Mutating a minibinder against a Chloroflexota thioesterase domain

The target is a thioesterase domain-containing protein from an unclassified member of the Chloroflexota, possibly just one domain of the full protein: MDTQAITTAVARFMSERDLFARHLGIELLELRPGYSRVGLRLAPYMVNGLGMPHGAVIFALADFAFAAAGNSHGKAAVALSMDIHFLHSPAPNTRLEGEAVEVRCGRRTALYRMTVTDAENNPVAELHGMAYRKDTHFLADSE

The starting design is a helical minibinder of 76 residues: GTEGMSPEEAERYDEEMDKIIDFLLEQAPGSNPDSEVAKQGISQADYMAVMSDILNEVDTLEEAEAALDAWLAAQQ

The two are predicted to dock like this:
């Protein structure tokens, strides 16, 4: 039950069970307690009606980072709230990276800050997420 | 947390926390415009901070109800 074993198990579980993230091609690049980094190459279909990269895809990338960081301690995390601010529209076909950092930790809730950047390190979006961490171990909740 | 609890004790603990979460969400201005929280003009963002504080301090639904009532009384 060391930290590496926990994060490896969480990463595997999320890669296998988050079918939406898998469909989008979201990758978990790094996972440590309270921290995650994720990546996505924008595909041609990930555009809105104006042909610009879709805000929902940007949100999905950040959401996956948030979930990974929230689960990183080995206990399942449930999102209570999230907000997003779009800062810059990325170029089509660029790679995006998301990062989640645990910035406040309470007895049962934690606040995360997520950022999304493009391949040129421009800030694309900034988010905050509040998670409730269940005390049941992440993998023990599987039926 | 649930460290040191049997699986059955941990499940009952989680069920109580789920009740507390449900209660607090039902009071949120965004989900219930008729709640006392909403009637006092408290924003969804401010309420989420209150909800977090209560979740970190209480262990039962009764305690959560009392904590929210006390907080509301203090807002006047």
């Amino acid at each position: 039950m060391d930290t590496q074993a926990i994060t490896t198990a969480v990463a595997r579980f999320m890669s296998e069970r988050d079918l939406f993230a898998r469909h989008l091609g979201i990758e978990l690049l790094e996972l440590r307690p309270g921290y995650s980094r994720v990546g996505l190459r924008l595909a041609p279909y990930m555009v809105n009606g104006l042909g610009m990269p879709h805000g929902a895809v940007i949100f999905a990338l950040a959401d996956f980072a948030f979930a990974a960081a929230g689960n990183s301690h080995g206990k399942a995390a449930v999102a209570l709230s999230m907000d997003i601010h779009f800062l810059h529209s990325p170029a089509p076909n660029t790679r995006l990276e998301g990062e989640a950092v645990e910035v406040r930790c309470g007895r049962r809730t934690a606040l995360y800050r997520m950022t999304v950047t493009d391949a040129e390190n421009n800030p694309v979006a900034e988010l905050h997420g509040m998670a409730y961490r269940k005390d049941t171990h992440f993998l023990a909740d599987s039926e | 947390g649930t460290e040191g609890m049997s699986p059955e004790e941990a499940e009952r603990y989680d069920e109580e926390m789920d009740k507390i979460i449900d209660f607090l969400l039902e009071q949120a201005p965004g989900s219930n415009p008729d709640s006392e929280v909403a009637k006092q003009g408290i924003s969804q963002a401010d309420y989420m901070a209150v909800m977090s504080d209560i979740l970190n301090e209480v262990d039962t639904l009764e305690e959560a109800e009392a904590a929210l009532d006390a907080w509301l009384a203090a807002q006047q």

The site on the target is made of strands and loops. The strands contribute L80, S81, M82, D83, R104, T109, L111, H128, G129, M130 and Y132, and the loops add G106, R107, R108, D135 and H137. This surface mixes nonpolar side chains with polar and charged ones, including several arginines.

All the structures and outcomes described here come from computation, and none has been measured. Each candidate carries one mutation in the binder and is compared with the current lead, meaning the best design so far. The starting design is the first lead, and the modelling cannot place it on the target with any certainty.

1. L55M, in helix 3 of the binder, ranks about level with the starting design. Methionine keeps the position nonpolar but trades the branched side chain of leucine for a longer, more flexible one. Neither design has a dependable placement on the target, so there are no contacts to compare. The lead keeps L55.

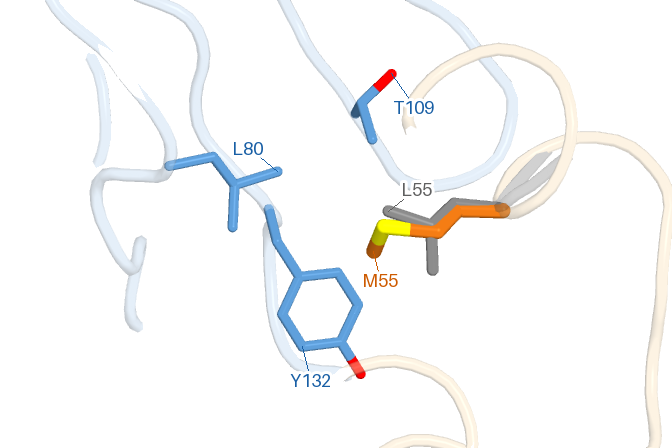
L55M is shown with target residues L80, T109 and Y132; in the close-ups the old side chain is gray, the new one orange and the target's residues blue. Each close-up shows one of several predicted models, with close polar atoms joined by dashes; the description keeps to bonds found in a majority of the models.

2. N56S, one position further along helix 3, is inferior by the score. Serine can still form hydrogen bonds, but it has less reach than asparagine and generally sits less comfortably in a helix. The binding mode is uncertain before and after, so no lost contact can be blamed. The mutation is dropped.

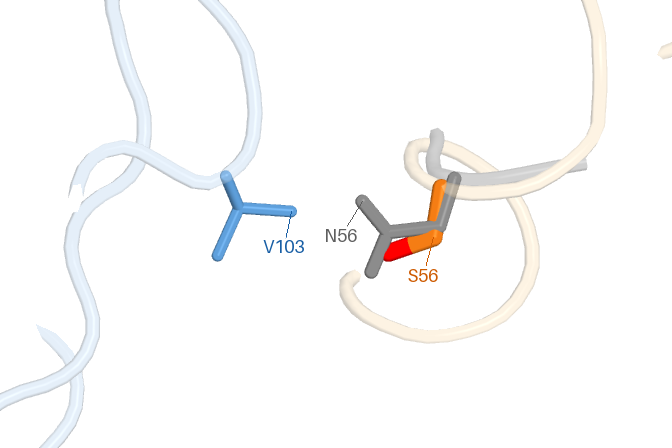
N56S is shown near target residue V103, with the old binder laid onto the new pose.

3. For I21E, in helix 1, the predicted effect is negative. A branched hydrocarbon gives way to a carboxylate, which is costly to remove from water. That could matter if position 21 is buried within the binder or against the target, but neither model is certain enough to show an interface role. I21 stays.

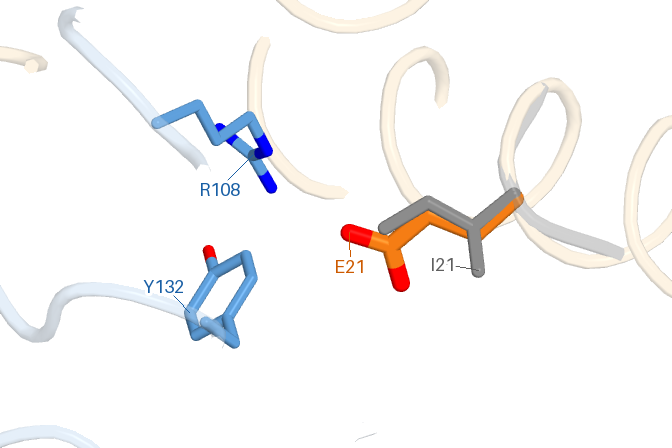
I21E is shown with target residues R108 and Y132, with the old binder laid onto the new pose.

4. D14N, also in helix 1, leaves the ranking essentially unchanged. The mutation removes a negative charge while preserving the shape of the side chain. The lead offers no reliable contacts for D14, and the new N14 only grazes target D135. A neutral amide might be an easier neighbor for that aspartate, but so faint a contact brings no evident gain, and the lead keeps D14.

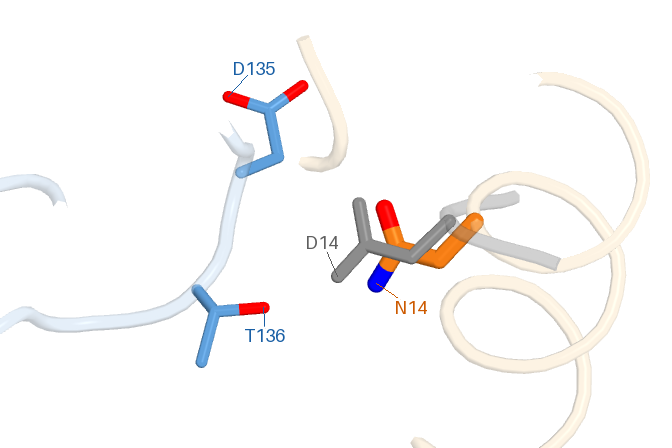
D14N is shown with target residues D135 and T136.

5. With I21V, the predicted effect is neutral. Valine is one carbon smaller than isoleucine and shares its branched, nonpolar character. Both designs lack a settled position on the target, but the contrast with I21E suggests that this spot in helix 1 accepts a small loss of bulk more readily than a charge. The mutation is not carried forward.

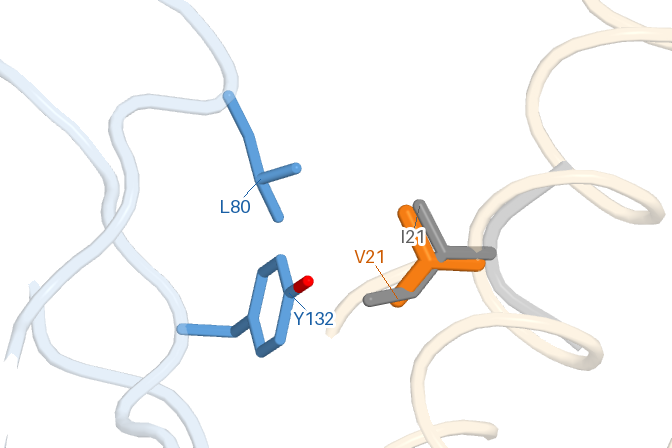
I21V is shown with target residues L80 and Y132.

6. N56W ranks lower than the current lead. It replaces a small amide in helix 3 with the largest aromatic side chain, which offers plenty of surface for burial but needs a suitable place to put it. The binder's placement remains unresolved, leaving no contacts to explain the decline. N56 is retained.

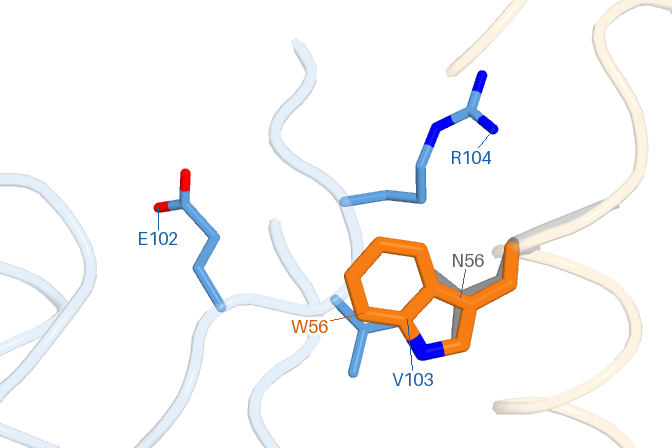
N56W is shown with target residues E102, V103 and R104, with the old binder laid onto the new pose.

7. D59N, in the loop after helix 3, is neither superior nor inferior by the score. As at position 14, an acid becomes an amide of nearly the same shape. With neither design reliably docked, the tie says little about what this charge could do in a well-defined complex. The lead keeps D59.

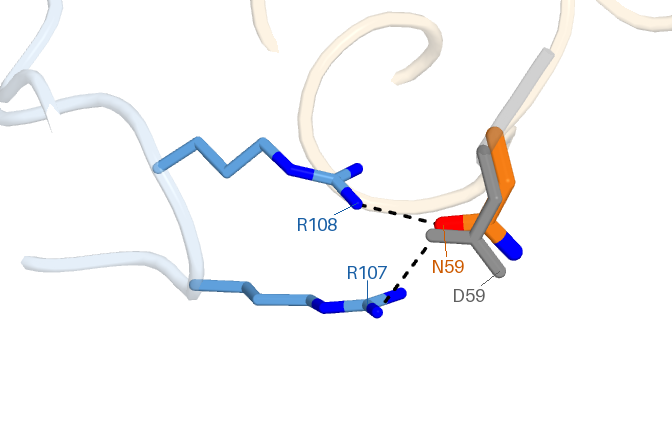
D59N is shown with target residues R107 and R108.

8. D59W is predicted to destabilize the complex. No trustworthy contacts are available for either residue. Since asparagine removes the same charge without a penalty, the likelier cause is the bulk of tryptophan, or the loss of a short polar side chain suited to this loop. The mutation is discarded.

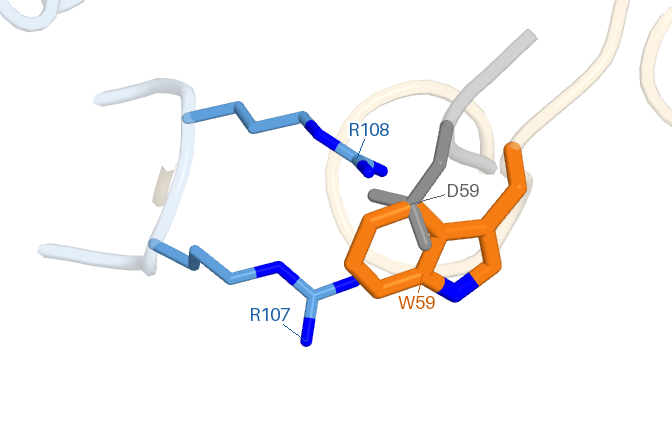
D59W is shown with target residues R107 and R108.

9. N56K is inferior to the current lead by the score. Lysine puts a long, positively charged side chain on helix 3. One might expect it to be unwelcome near the target's R104, R107 and R108, but that is only an inference, because the modelling settles on no clear arrangement for either design. The lead is unchanged.

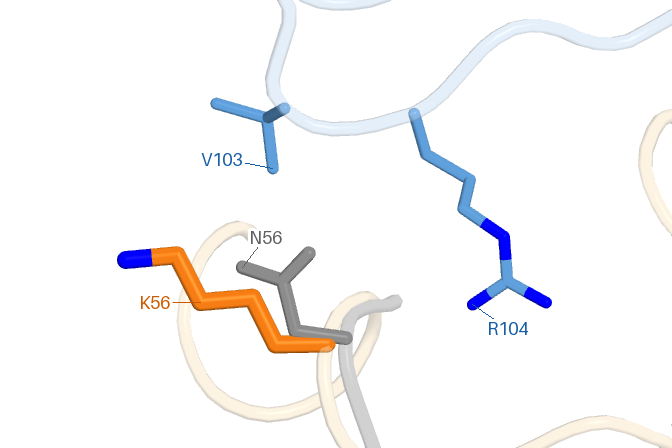
N56K is shown with target residues V103 and R104, with the old binder laid onto the new pose.

10. V58W makes no appreciable difference to the ranking. This is a large increase in size within the loop after helix 3, and such tolerance would fit a side chain with open space around it. Both placements on the target are too uncertain to confirm that. V58 remains.

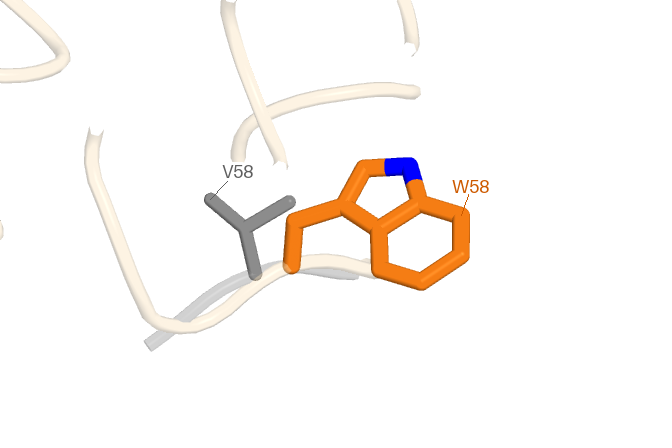
V58W is shown with no target residue close enough to be drawn.

11. The predicted effect of N56Y is negative. Tyrosine combines an aromatic ring with a hydroxyl group, yet like tryptophan it fails to give the binder a definite position on the target. Contacts therefore cannot account for the result, though neither added ring appears useful at this point in helix 3. The starting design is still the lead.

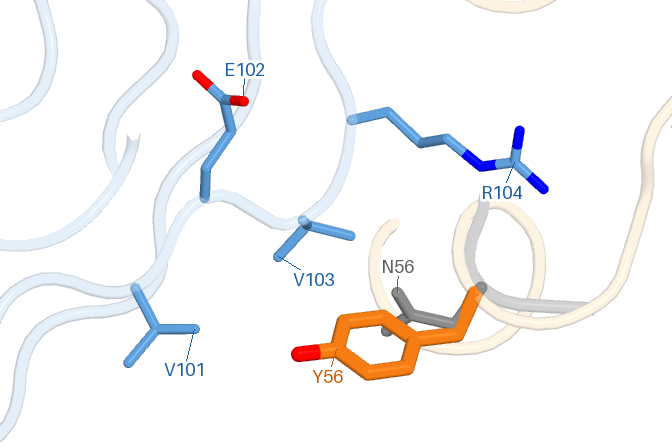
N56Y is shown with target residues V101, E102, V103 and R104, with the old binder laid onto the new pose.

12. N56E is predicted to stabilize the complex. Where the N56 design has no dependable binding mode, E56 now nestles against target G106, R107 and R108. It forms hydrogen bonds to the backbone of R107, R108 and T109, and also to the T109 side chain. Backbone NH groups in a loop can cradle a carboxylate, and the nearby arginines should favor a negative charge, although the modelled interactions are hydrogen bonds rather than salt bridges. Glutamate probably supplies a combination of reach and charge that asparagine, serine, lysine and the aromatics lack. N56E becomes the current lead.

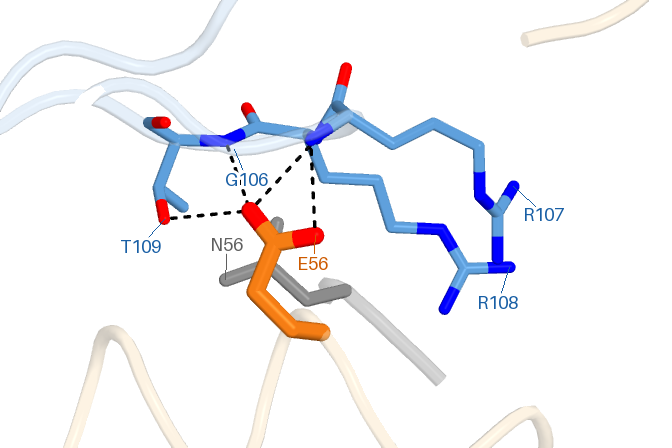
N56E is shown with target residues G106, R107, R108 and T109.

13. L55Q ranks far lower than the new lead. In that lead, L55 rests against target T109 while its backbone forms a hydrogen bond with R108. With Q55, the binder's placement becomes uncertain again. Glutamine has the same backbone groups, so the side chain is the likely cause: a polar amide seems to serve poorly where nonpolar leucine and methionine are both acceptable. L55 is kept.

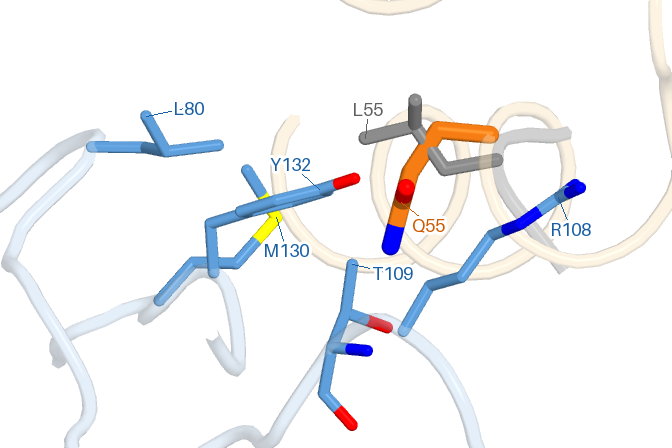
L55Q is shown with target residues L80, R108, T109, M130 and Y132, with the variant laid onto the earlier design's pose.

14. E56Q is predicted to destabilize the complex severely. The well-defined binding mode disappears, along with the hydrogen bonds from E56 to the target's R107 to T109 segment. This comparison is instructive because glutamine has almost the same length and shape as glutamate. It lacks the charge, however, and replaces one accepting oxygen with a donor NH2 group. Reach alone appears insufficient, which points to the carboxylate itself. E56 stays.

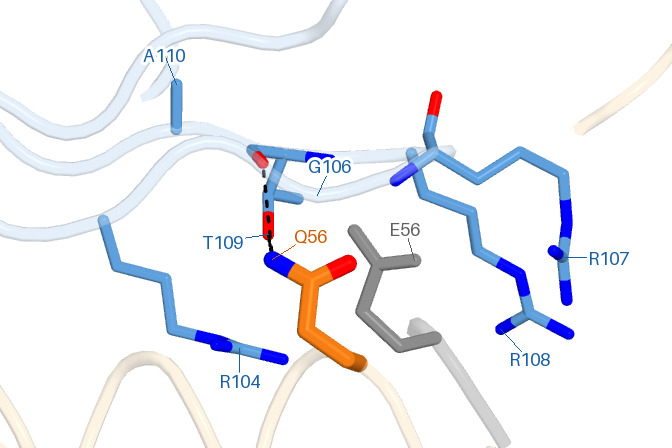
E56Q is shown with target residues R104, G106, R107, R108, T109 and A110.

15. For I21D, the predicted effect is strongly negative. In the current lead, I21 extends from helix 1 to lie against target L80 and Y132, whereas the D21 variant cannot be placed reliably. Aspartate is a poor partner for a leucine and an aromatic ring, and it also tends to weaken helices. A need for nonpolar contact would fit all the results here, with valine tolerated and both acids penalized. The lead retains I21.

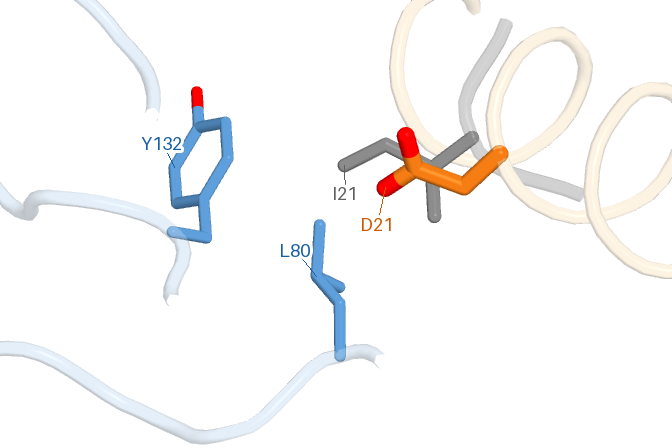
I21D is shown with target residues L80 and Y132.

16. A45V, toward the start of helix 3, is superior by the score. A45 touches target H128, and V45 keeps that contact while also reaching D83. The two added methyl groups probably fill space against the target's strands. Valine is usually less favorable than alanine in a helix, so a closer fit at the interface is the more plausible source of the gain. The current lead becomes A45V/N56E.

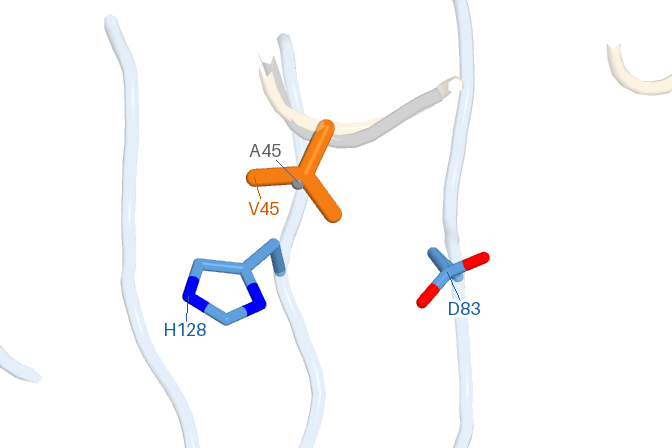
A45V is shown with target residues D83 and H128.

17. V58W, now made in the A45V/N56E lead, again ranks about the same. This time the contacts offer a reason. Both V58 and W58 form a hydrogen bond to target R108 through their own backbone, and neither side chain engages the target. An interaction of that kind can survive a large change of side chain, and the extra ring finds nothing to add. The lead keeps V58.

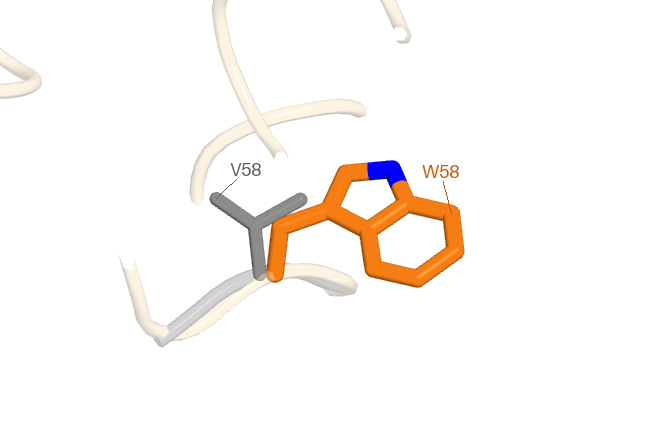
V58W is shown with no target residue near enough to appear.

18. E56S is far inferior by the score. E56 fits against target G106, R107 and R108 and hydrogen-bonds along that loop to T109, while the serine variant has no clear docking position. A short, neutral hydroxyl presumably cannot reproduce this network. The drop is larger than for N56S, probably because there is now an organized interface to lose, and V45 does not make up for it. E56 is retained.

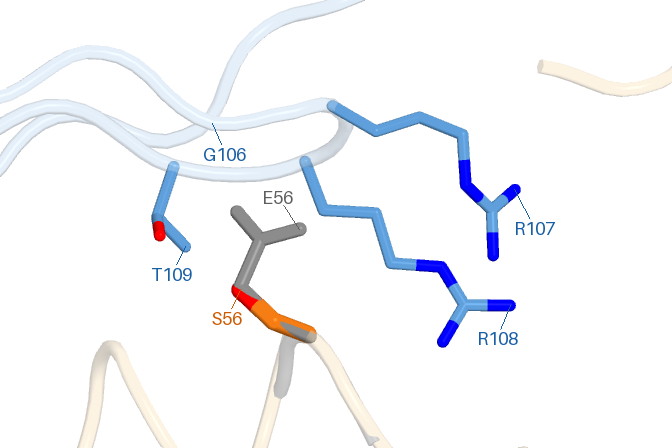
E56S is shown with target residues G106, R107, R108 and T109, with the variant laid onto the earlier design's pose.

19. L55M, made in the A45V/N56E lead, ranks higher. M55 preserves the contact that L55 makes with target T109 and the backbone hydrogen bond to R108, and it extends to L80 and Y132 as well. Its longer, flexible side chain appears to reach the nonpolar patch that binder I21 also touches, a setting that would not suit the amide of glutamine. The same mutation is neutral in candidate 1, which suggests that the extra reach pays off only once the binder is held in place. L55M is carried forward.

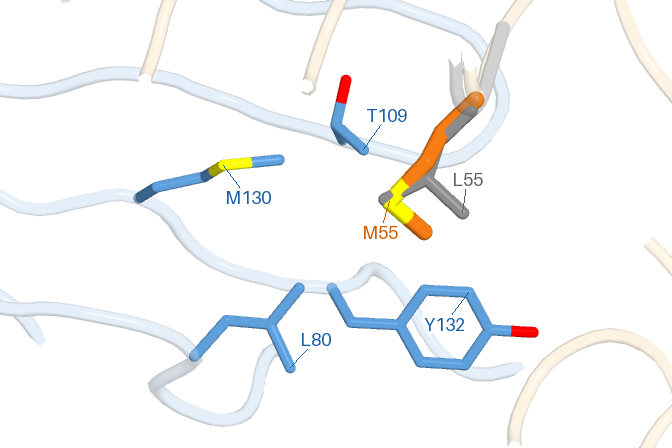
L55M is shown with target residues L80, T109, M130 and Y132.

The best design overall is A45V/L55M/N56E, which ranks far higher than the start and has a confidently predicted interface. Its sequence is: GTEGMSPEEAERYDEEMDKIIDFLLEQAPGSNPDSEVAKQGISQVDYMAVMSDIMEEVDTLEEAEAALDAWLAAQQ

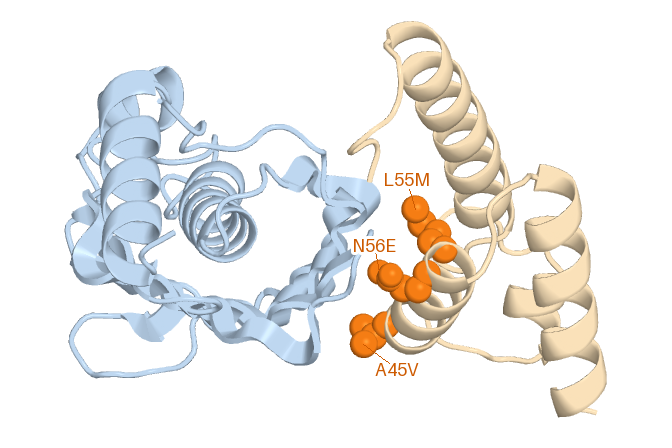
The whole final complex is shown with the target in pale blue, the binder in pale orange and the side chains that differ from the start as orange spheres.

For this target, the predictions favor above all a glutamate at binder position 56, hydrogen-bonded to the target backbone from R107 to T109 and to the T109 side chain. They also favor nonpolar side chains at positions 21 and 55, against target L80 and Y132. Methionine is the best residue tried at 55, and isoleucine serves at 21, where valine is tolerated but tested only in the starting design. At position 45, valine is preferred to alanine. It lies against target H128 in the final model, although its contact with D83 does not persist there.

Other residues fill out the modelled interface, though the candidates do not establish their individual importance. Binder M48 lies across target S81, M82 and H128 to M130, M51 meets M130, and M17 touches R108 and Y132. Hydrogen bonds join binder T2 to target D135, Y13 to R108, Q44 to S81 and S52 to T109, with S52 also touching L111. Binder D53 and D59 form salt bridges with target R104 and R108 respectively, while position 58 contributes through its backbone.

The predictions argue against an acid at position 21, a polar amide at 55, and any of the tested alternatives to glutamate at 56, even the similarly shaped glutamine. Tryptophan adds nothing at 58 and is unfavorable at 59 in the starting design. The favored binder anchors a carboxylate in the target's arginine-rich loop and covers the neighboring strands with closely fitting nonpolar side chains.